# Antibody swaps against an Mth938-like domain-containing protein

The target is an Mth938-like domain-containing protein from Alphaproteobacteria: MSEDKTQIIDLLKTSNKKPTVIRNHSEKGFFVDNRLYQHSIIIDTFSVRKWKLRNKKIEESDFNFLDNLNSYPELVLLGVGNIIEEPFFEIRSKMSKLSIPIEIMTTPAACRTWNVLLSEGRNSLACIKHEY

The starting antibody Fv, numbered sequentially along each chain, is: VH: QVQLQESGPGLVKPSETLSLTCAVSGYFVSSLASLGWIRQPPGKGLEWIGSIRSSGSTKYNPSLKSRVTISVDTSKNQFSLKLSSVTAADTAVYYCAGVQGSFGLFDNWGQGTLVTVSS VL: QSVLTQPPSVSAAPGQKVTISCSGSSSNIGDEEVSWYQQLPGTAPKKLIYDDDERPSGIPDRFSGSKSGTSATLGITGLQTGDEADYYCGTIDSSLGIVFGGGTKLEIK

The two are predicted to dock like this:
Amino acid sequence: MSEDKTQIIDLLKTSNKKPTVIRNHSEKGFFVDNRLYQHSIIIDTFSVRKWKLRNKKIEESDFNFLDNLNSYPELVLLGVGNIIEEPFFEIRSKMSKLSIPIEIMTTPAACRTWNVLLSEGRNSLACIKHEY
Amino acid sequence: QVQLQESGPGLVKPSETLSLTCAVSGYFVSSLASLGWIRQPPGKGLEWIGSIRSSGSTKYNPSLKSRVTISVDTSKNQFSLKLSSVTAADTAVYYCAGVQGSFGLFDNWGQGTLVTVSS
Amino acid sequence: QSVLTQPPSVSAAPGQKVTISCSGSSSNIGDEEVSWYQQLPGTAPKKLIYDDDERPSGIPDRFSGSKSGTSATLGITGLQTGDEADYYCGTIDSSLGIVFGGGTKLEIK
């Protein structure tokens, strides 16, 4: 069998930076690796950033940070809180225009899914709203 | 481990094109989030020249943009810098470097190669 | 002249502490993460700090980073003669792309 032409490479094997494993989520926030983040987060393989949500409702403009990334991620994981209240058509439309796949789920599901994606070494990014 | 190594002529005549190649090992060049070139004139600081993203899009230092081309050769696992119309002010150590992940700055740097622009 | 301002040099004795400042603006440090690089004489830069205050594996905890507003600081404690080097901050500027500070030479007296 020839090598897979998709060139998916495990970032964890080639870097000396700490992977951003979500250890826990509680009323105080997200415990990622060895640190507590008391806010909504934007997380990639090696970094955690504050997700500055403008309003309680997640909006298209909350994704403007994508314009400044080194590359678009292979997948955006969106944790929307405890329940999925709407279909998020505007956000799905924005991601479609950027050709970025997006998976929308509850915050607990996003935390679990993130750790799976991280263990696979994929270049993924998650935006996770803190709501407990 | 990602390793990067610059190569190219150490001496370039004024008005000609400086051309460098960076060989990447321990990783596929196409899998780094961004690849870039940085230079350092003797005794001076670091200056970003430009970067190429995994998508193929480029971003250049505005002060150099009109003279810079960065490209990738995935079959050779290399990427390159061309800087046209060089002058003595372009004499510097040139580094290639790579970024892992969607955020952040250069993680892995080559050893650097001195390029002198002189008649 | 960089948009990120660092002192040209700092000095201290072995075993002491030093801090190196990096002053920017809302168009760079204020909105973007800061990295710090060590450049030993005759070598390529080596990343000491990423994401404002994180250390790559292999960097001892006597190196620390912090950020407040539009300024960032590299702290080095327990200074050793091998720490004598040039230190650069780096970040992304909204109009200039990737920018580095002018560098700070650390001298161990």

Every structure and outcome here comes from computation, not from measurement in an assay.

## Step 1: VH R53L, VH S102W and VL P56S

Problem: What happens when CDR-H2, CDR-H3 and CDR-L2 change together?

Solution: Computed binding goes down sharply. In the baseline, VH R53 rests against target N70, VH S102 hydrogen-bonds to target D44, N70 and N123, and VL P56 grazes target N16. The variant has no reliable predicted placement. Tryptophan may crowd the site, but no swap can be blamed individually.

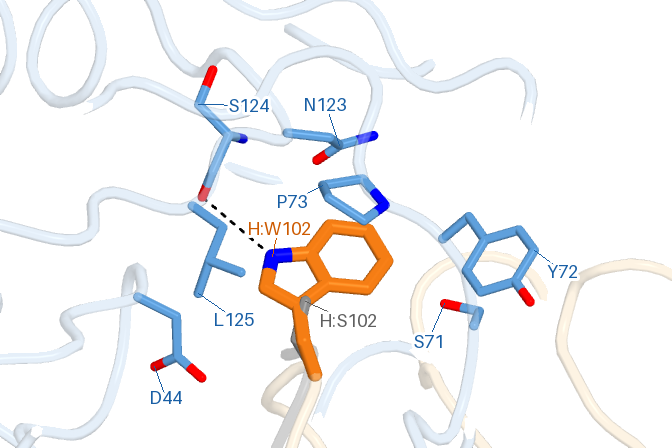
VH S102W near target D44, P73 and N123, with the old side chain gray, the new one orange and target residues blue. Each close-up shows one of several predicted models, with close polar atoms joined by dashes; the text goes by what most predictions agree on, which may be fewer bonds.

## Step 2: VL D51S

Problem: Does removing this CDR-L2 charge matter?

Solution: The prediction hardly moves, and the baseline stays. VL D51 forms a salt bridge with target R49, while serine only brushes target F46 and S47. The bridge seems dispensable here, perhaps because VL E33 also pairs with that arginine.

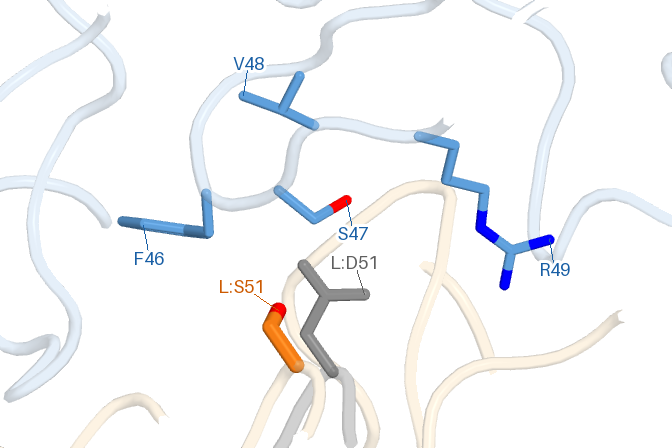
VL D51S beside target F46, S47 and R49.

## Step 3: VH G101S

Problem: How does serine fare in place of this CDR-H3 glycine?

Solution: It comes out far behind in the prediction. The backbone of VH G101 hydrogen-bonds to target N70, and with serine the model finds no dependable binding arrangement. The loop, as it sits in this baseline, may lack room for a side chain.

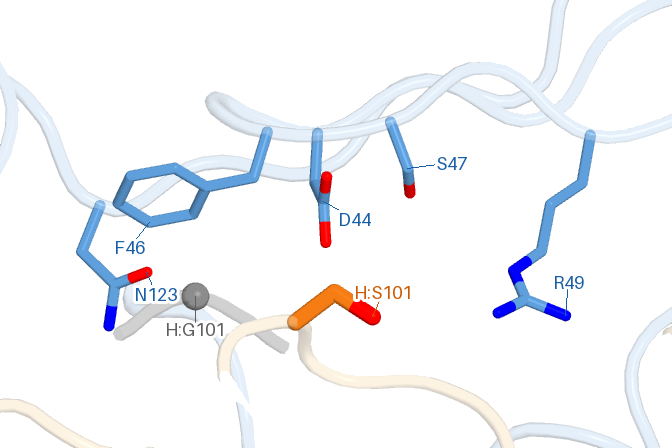
VH G101S near target D44, S47 and R49.

## Step 4: VH S31G

Problem: What follows from trimming a CDR-H1 serine?

Solution: Computed binding goes down. VH S31 skims target Q7 and I9, and glycine keeps only the touch on Q7. Farther away, VH F103 loses its backbone bond to target D44 and VH D107 its salt bridge to target K17, although VL E32 gains a bond to target N68. The cost may therefore be indirect.

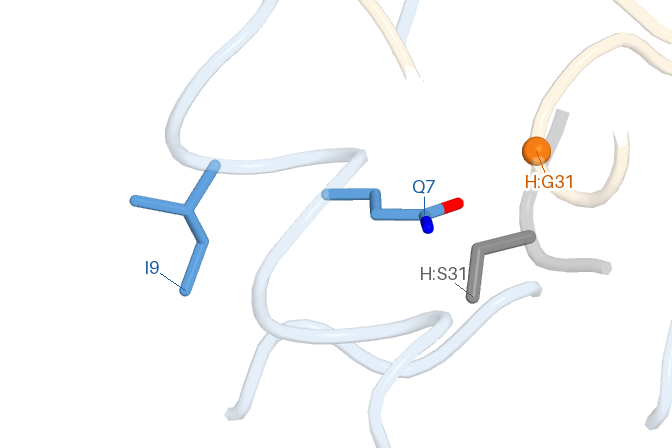
VH S31G beside target Q7 and I9.

## Step 5: VH S34A, VH R53N and VH V99P

Problem: What comes of one swap in each VH CDR?

Solution: Predicted binding falls steeply. All three original residues lie against target N70, and the variant cannot be placed with confidence. Disturbing that asparagine's surroundings is a plausible cause, though the individual effects are unknown.

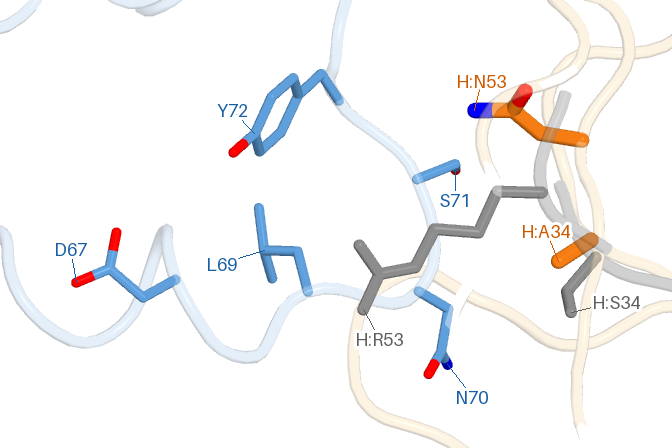
VH R53N and VH S34A near target L69, N70 and Y72.

## Step 6: VH Y27E, VH S102M and VL I98R

Problem: How do new charges in CDR-H1 and CDR-L3 combine with a methionine in CDR-H3?

Solution: Computed binding goes up greatly, and this becomes the baseline. The antibody shifts on the target. VH M102 trades serine's bonds to target D44 and N123 for packing against target P73 and L125, keeping its hold on L69 and N70. VL R98 hydrogen-bonds to target N70 and the backbone of N68, where isoleucine had no lasting contact.

VH E27 gives up tyrosine's packing on target I9 and T14, and the VH D107 bridge to target K17 disappears. Added nonpolar packing and a long hydrogen-bond donor could both help, but the credit belongs to the set.

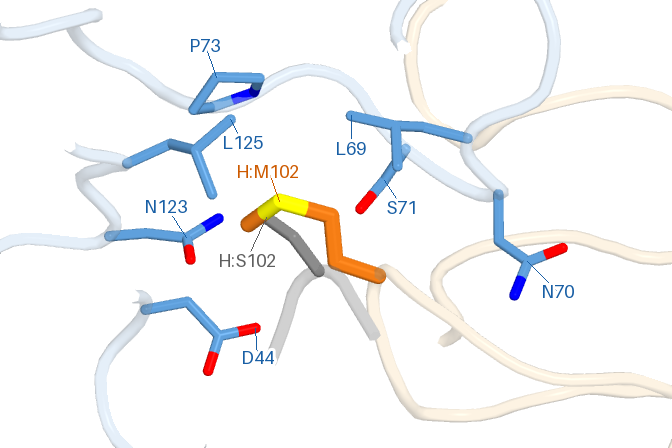
VH S102M among target L69, N70, P73 and L125.

## Step 7: VH F103I

Problem: Ring or branched side chain at this CDR-H3 position?

Solution: Isoleucine comes out ahead in the prediction and joins the baseline. Phenylalanine lies against target D44, R49, F65, L69 and L125, with a backbone bond to N70. Isoleucine contacts target I42, R49 and F65, and its backbone bonds to R49 instead.

VH M102 gains a backbone bond to target D44 and packing on N123 and S124, while VL D51 loses its bridge to target R49. The smaller hydrophobic side chain probably lets the loop settle better.

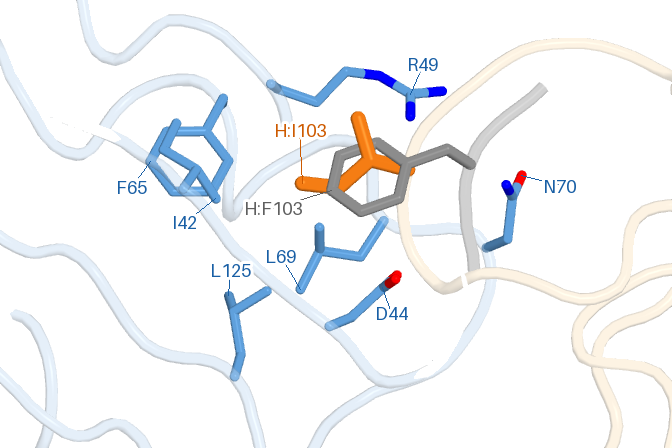
VH F103I among target I42, R49, F65 and L125.

## Step 8: VH F28S

Problem: What does removing a CDR-H1 ring do?

Solution: Computed binding holds level, so the baseline is unchanged. VH F28 touched target I9 in the starting design, but now neither it nor serine makes a persistent contact.

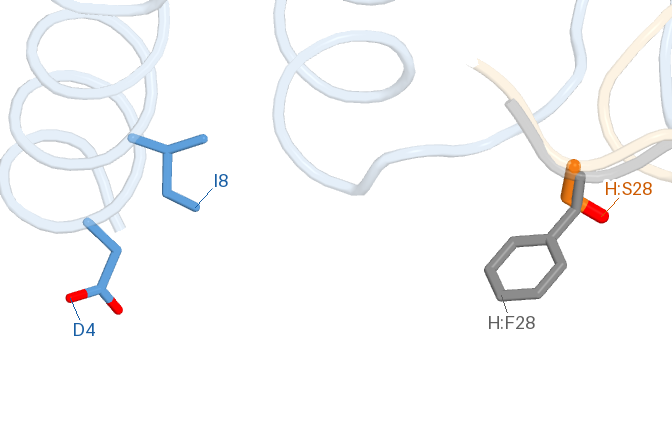
VH F28S with target D4 and I8.

## Step 9: VH E27W, VL D51K and VL D52E

Problem: How does a CDR-H1 tryptophan fare alongside a reversed charge and a longer acid in CDR-L2?

Solution: The trio falls behind in the prediction. VL D51 and D52 form salt bridges with target K50 and K52, respectively. In the variant the antibody moves: VL K51 contacts target R35 and S47, VL E52 pairs with target R35, and VH W27 finds new packing on target D10, L11 and T14.

VH I103 also loses target F65 and its backbone bond to R49. Lysine seems ill suited to this basic surface, but its effect is not isolated.

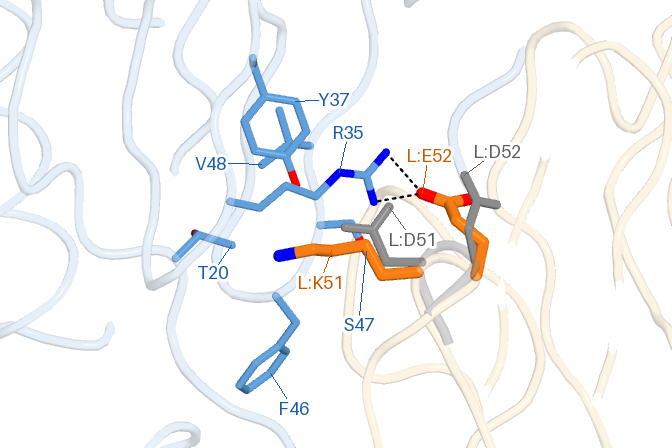
VL D51K and VL D52E near target R35, F46 and S47, with the old binder laid onto the new pose.

## Step 10: VH F28Y

Problem: Does adding a hydroxyl to this CDR-H1 ring change anything?

Solution: The prediction is essentially a tie, and VH F28 stays. Neither ring engages the target consistently, so the hydroxyl apparently has no partner there.

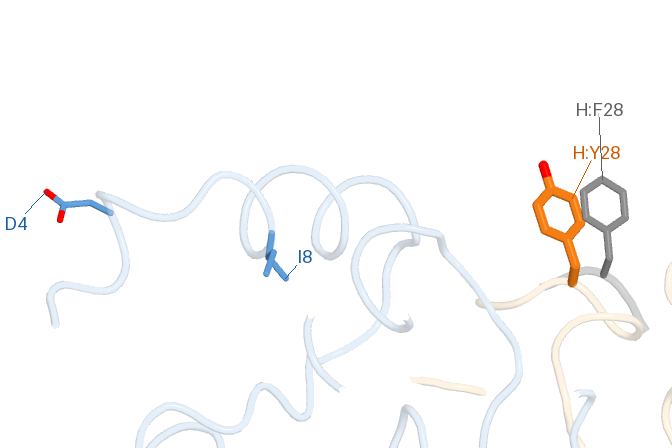
VH F28Y with target D4 and I8.

## Step 11: VH S31D, VH G101P and VL D52P

Problem: What do a CDR-H1 acid and prolines in CDR-H3 and CDR-L2 bring?

Solution: Computed binding goes down a long way. VH position 31 has no stable contact before or after. VH P101 keeps the backbone bond to target N70 and adds packing on F46 and S47, but VL P52 forfeits the bridge to target K52. VL D51 also loses its bridge to target K50, and VH I103 its packing on target R49. Lost charge pairing and stiffer loops could each contribute.

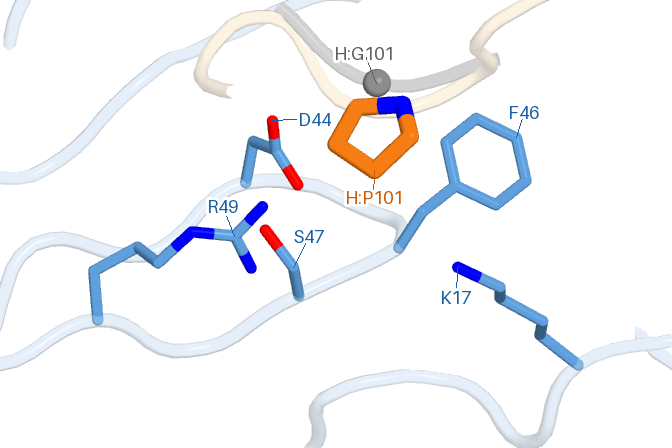
VH G101P beside target F46, S47 and R49.

## Step 12: VH G104S

Problem: What does a small polar side chain do at this CDR-H3 glycine?

Solution: The variant trails far behind in the prediction. Serine preserves glycine's backbone bond to target N70 and adds a hydrogen bond to S47. However, VH I103 leaves target F65, VH M102 leaves target S124, and VL Y50 leaves target R49. The new bond seems to come at the expense of neighboring packing.

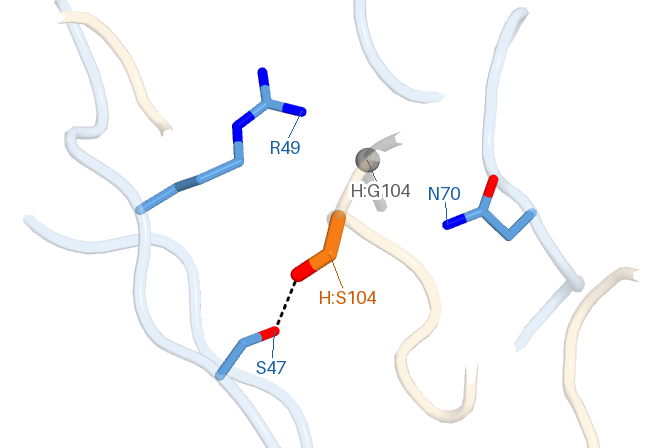
VH G104S near target S47, R49 and N70.

## Step 13: VH M102T

Problem: How does threonine compare with methionine in CDR-H3?

Solution: Predicted binding is about even, and methionine stays. Threonine gives up target P73, N123 and S124, but keeps L125, adds L69 and preserves the backbone bonds to D44 and N70. VH R53 also gains a bond to target Y72. The shared contacts may matter more than methionine's reach.

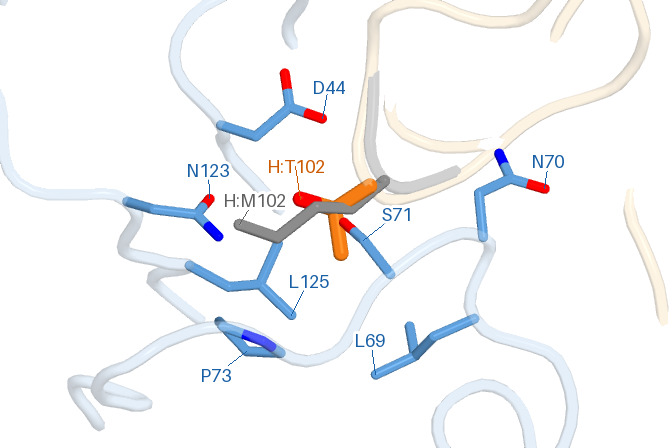
VH M102T among target D44, L69, N70 and L125.

## Step 14: VH G101S

Problem: What does the swap from step 3 do on the present baseline?

Solution: Computed binding goes up, and serine is carried forward. It keeps glycine's backbone bond to target N70 and adds hydrogen bonds to D44 and S47, while VH I103 gains packing on target L125. The shifted pose and altered neighbors probably now place the hydroxyl where it can bond. A swap's value depends on its background.

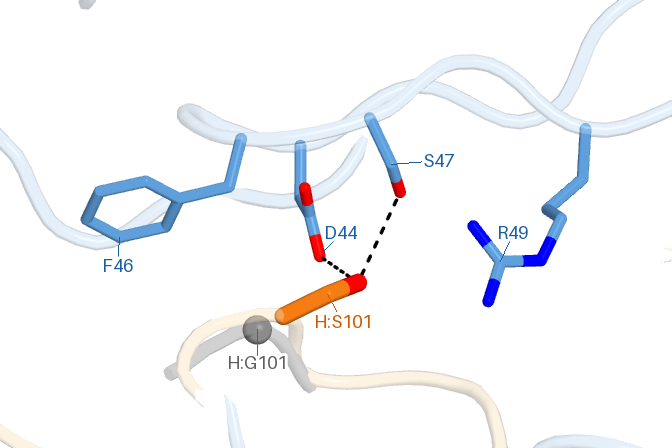
VH G101S beside target D44 and S47.

## Step 15: VH F28L

Problem: What about leucine in place of the CDR-H1 phenylalanine?

Solution: Computed binding is little changed, and the baseline stands. VH F28 only grazes target L11, and leucine makes no regular contact. Like serine and tyrosine, it suggests that this position contributes little.

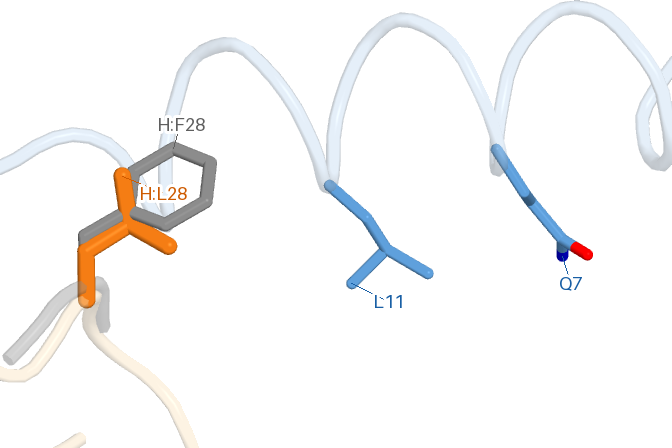
VH F28L with target Q7 and L11.

## Step 16: VH A33Y

Problem: What happens when a CDR-H1 alanine becomes a large aromatic residue?

Solution: The designs come out level in the prediction, so alanine is kept. It sits against target N70, whereas tyrosine contacts D44, F46 and S71 and bonds to the backbone of T45. VH S101 exchanges its bonds to target D44 and S47 for one to R49, and VH Q100 loses target F46. Gains and losses appear to cancel.

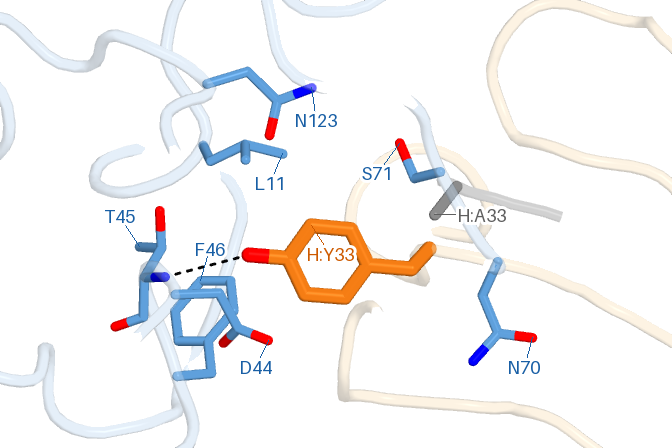
VH A33Y near target D44, T45, F46 and S71.

## The resulting design

The best design comes from step 14 and carries VH Y27E, G101S, S102M and F103I with VL I98R. It is far ahead of the start in predicted binding, with a confidently modelled interface.

Its sequence is: VH: QVQLQESGPGLVKPSETLSLTCAVSGEFVSSLASLGWIRQPPGKGLEWIGSIRSSGSTKYNPSLKSRVTISVDTSKNQFSLKLSSVTAADTAVYYCAGVQSMIGLFDNWGQGTLVTVSS VL: QSVLTQPPSVSAAPGQKVTISCSGSSSNIGDEEVSWYQQLPGTAPKKLIYDDDERPSGIPDRFSGSKSGTSATLGITGLQTGDEADYYCGTIDSSLGRVFGGGTKLEIK

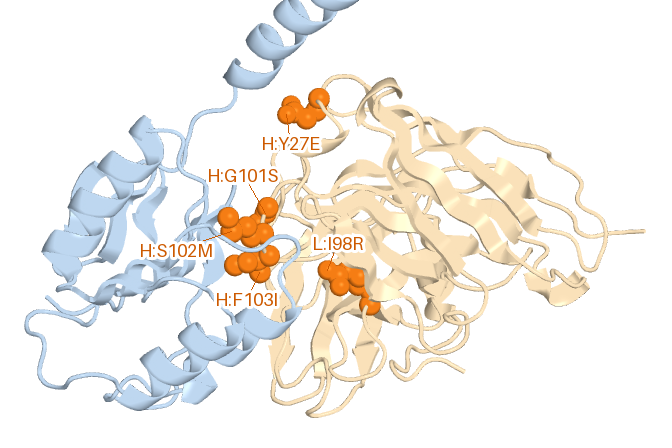
The final complex, with the target pale blue, the binder pale orange and side chains that differ from the start as orange spheres.

## What this target wants

The predictions favor an interface centered on CDR-H3 and target N70, a loop residue held by the backbone of VH 101, 102 and 104. VH A33, S34, R53 and V99 surround it, and VL R98 adds a hydrogen bond.

In the final pose, they favor serine at VH 101 for target D44 and S47, methionine or threonine at VH 102 against target L125, and glycine at VH 104. At VH 103, isoleucine beats phenylalanine in the patch formed by target I42, R49, F65 and L125.

Acidic VL residues complement the target's basic side: D31 pairs with target R54, E33 with R49, D51 and D53 with K50, D52 with K52, and E54 with R35. VH 28, by contrast, tolerates varied side chains.

The predictions argue against serine at VH 104 and, on the starting design, glycine at VH 31. Tryptophan at VH 102, replacing VH R53, lysine at VL 51 and prolines in CDR-H3 or CDR-L2 deserve caution, though they fall behind only in combined swaps. New contacts appear to help only when the packing around CDR-H3 survives.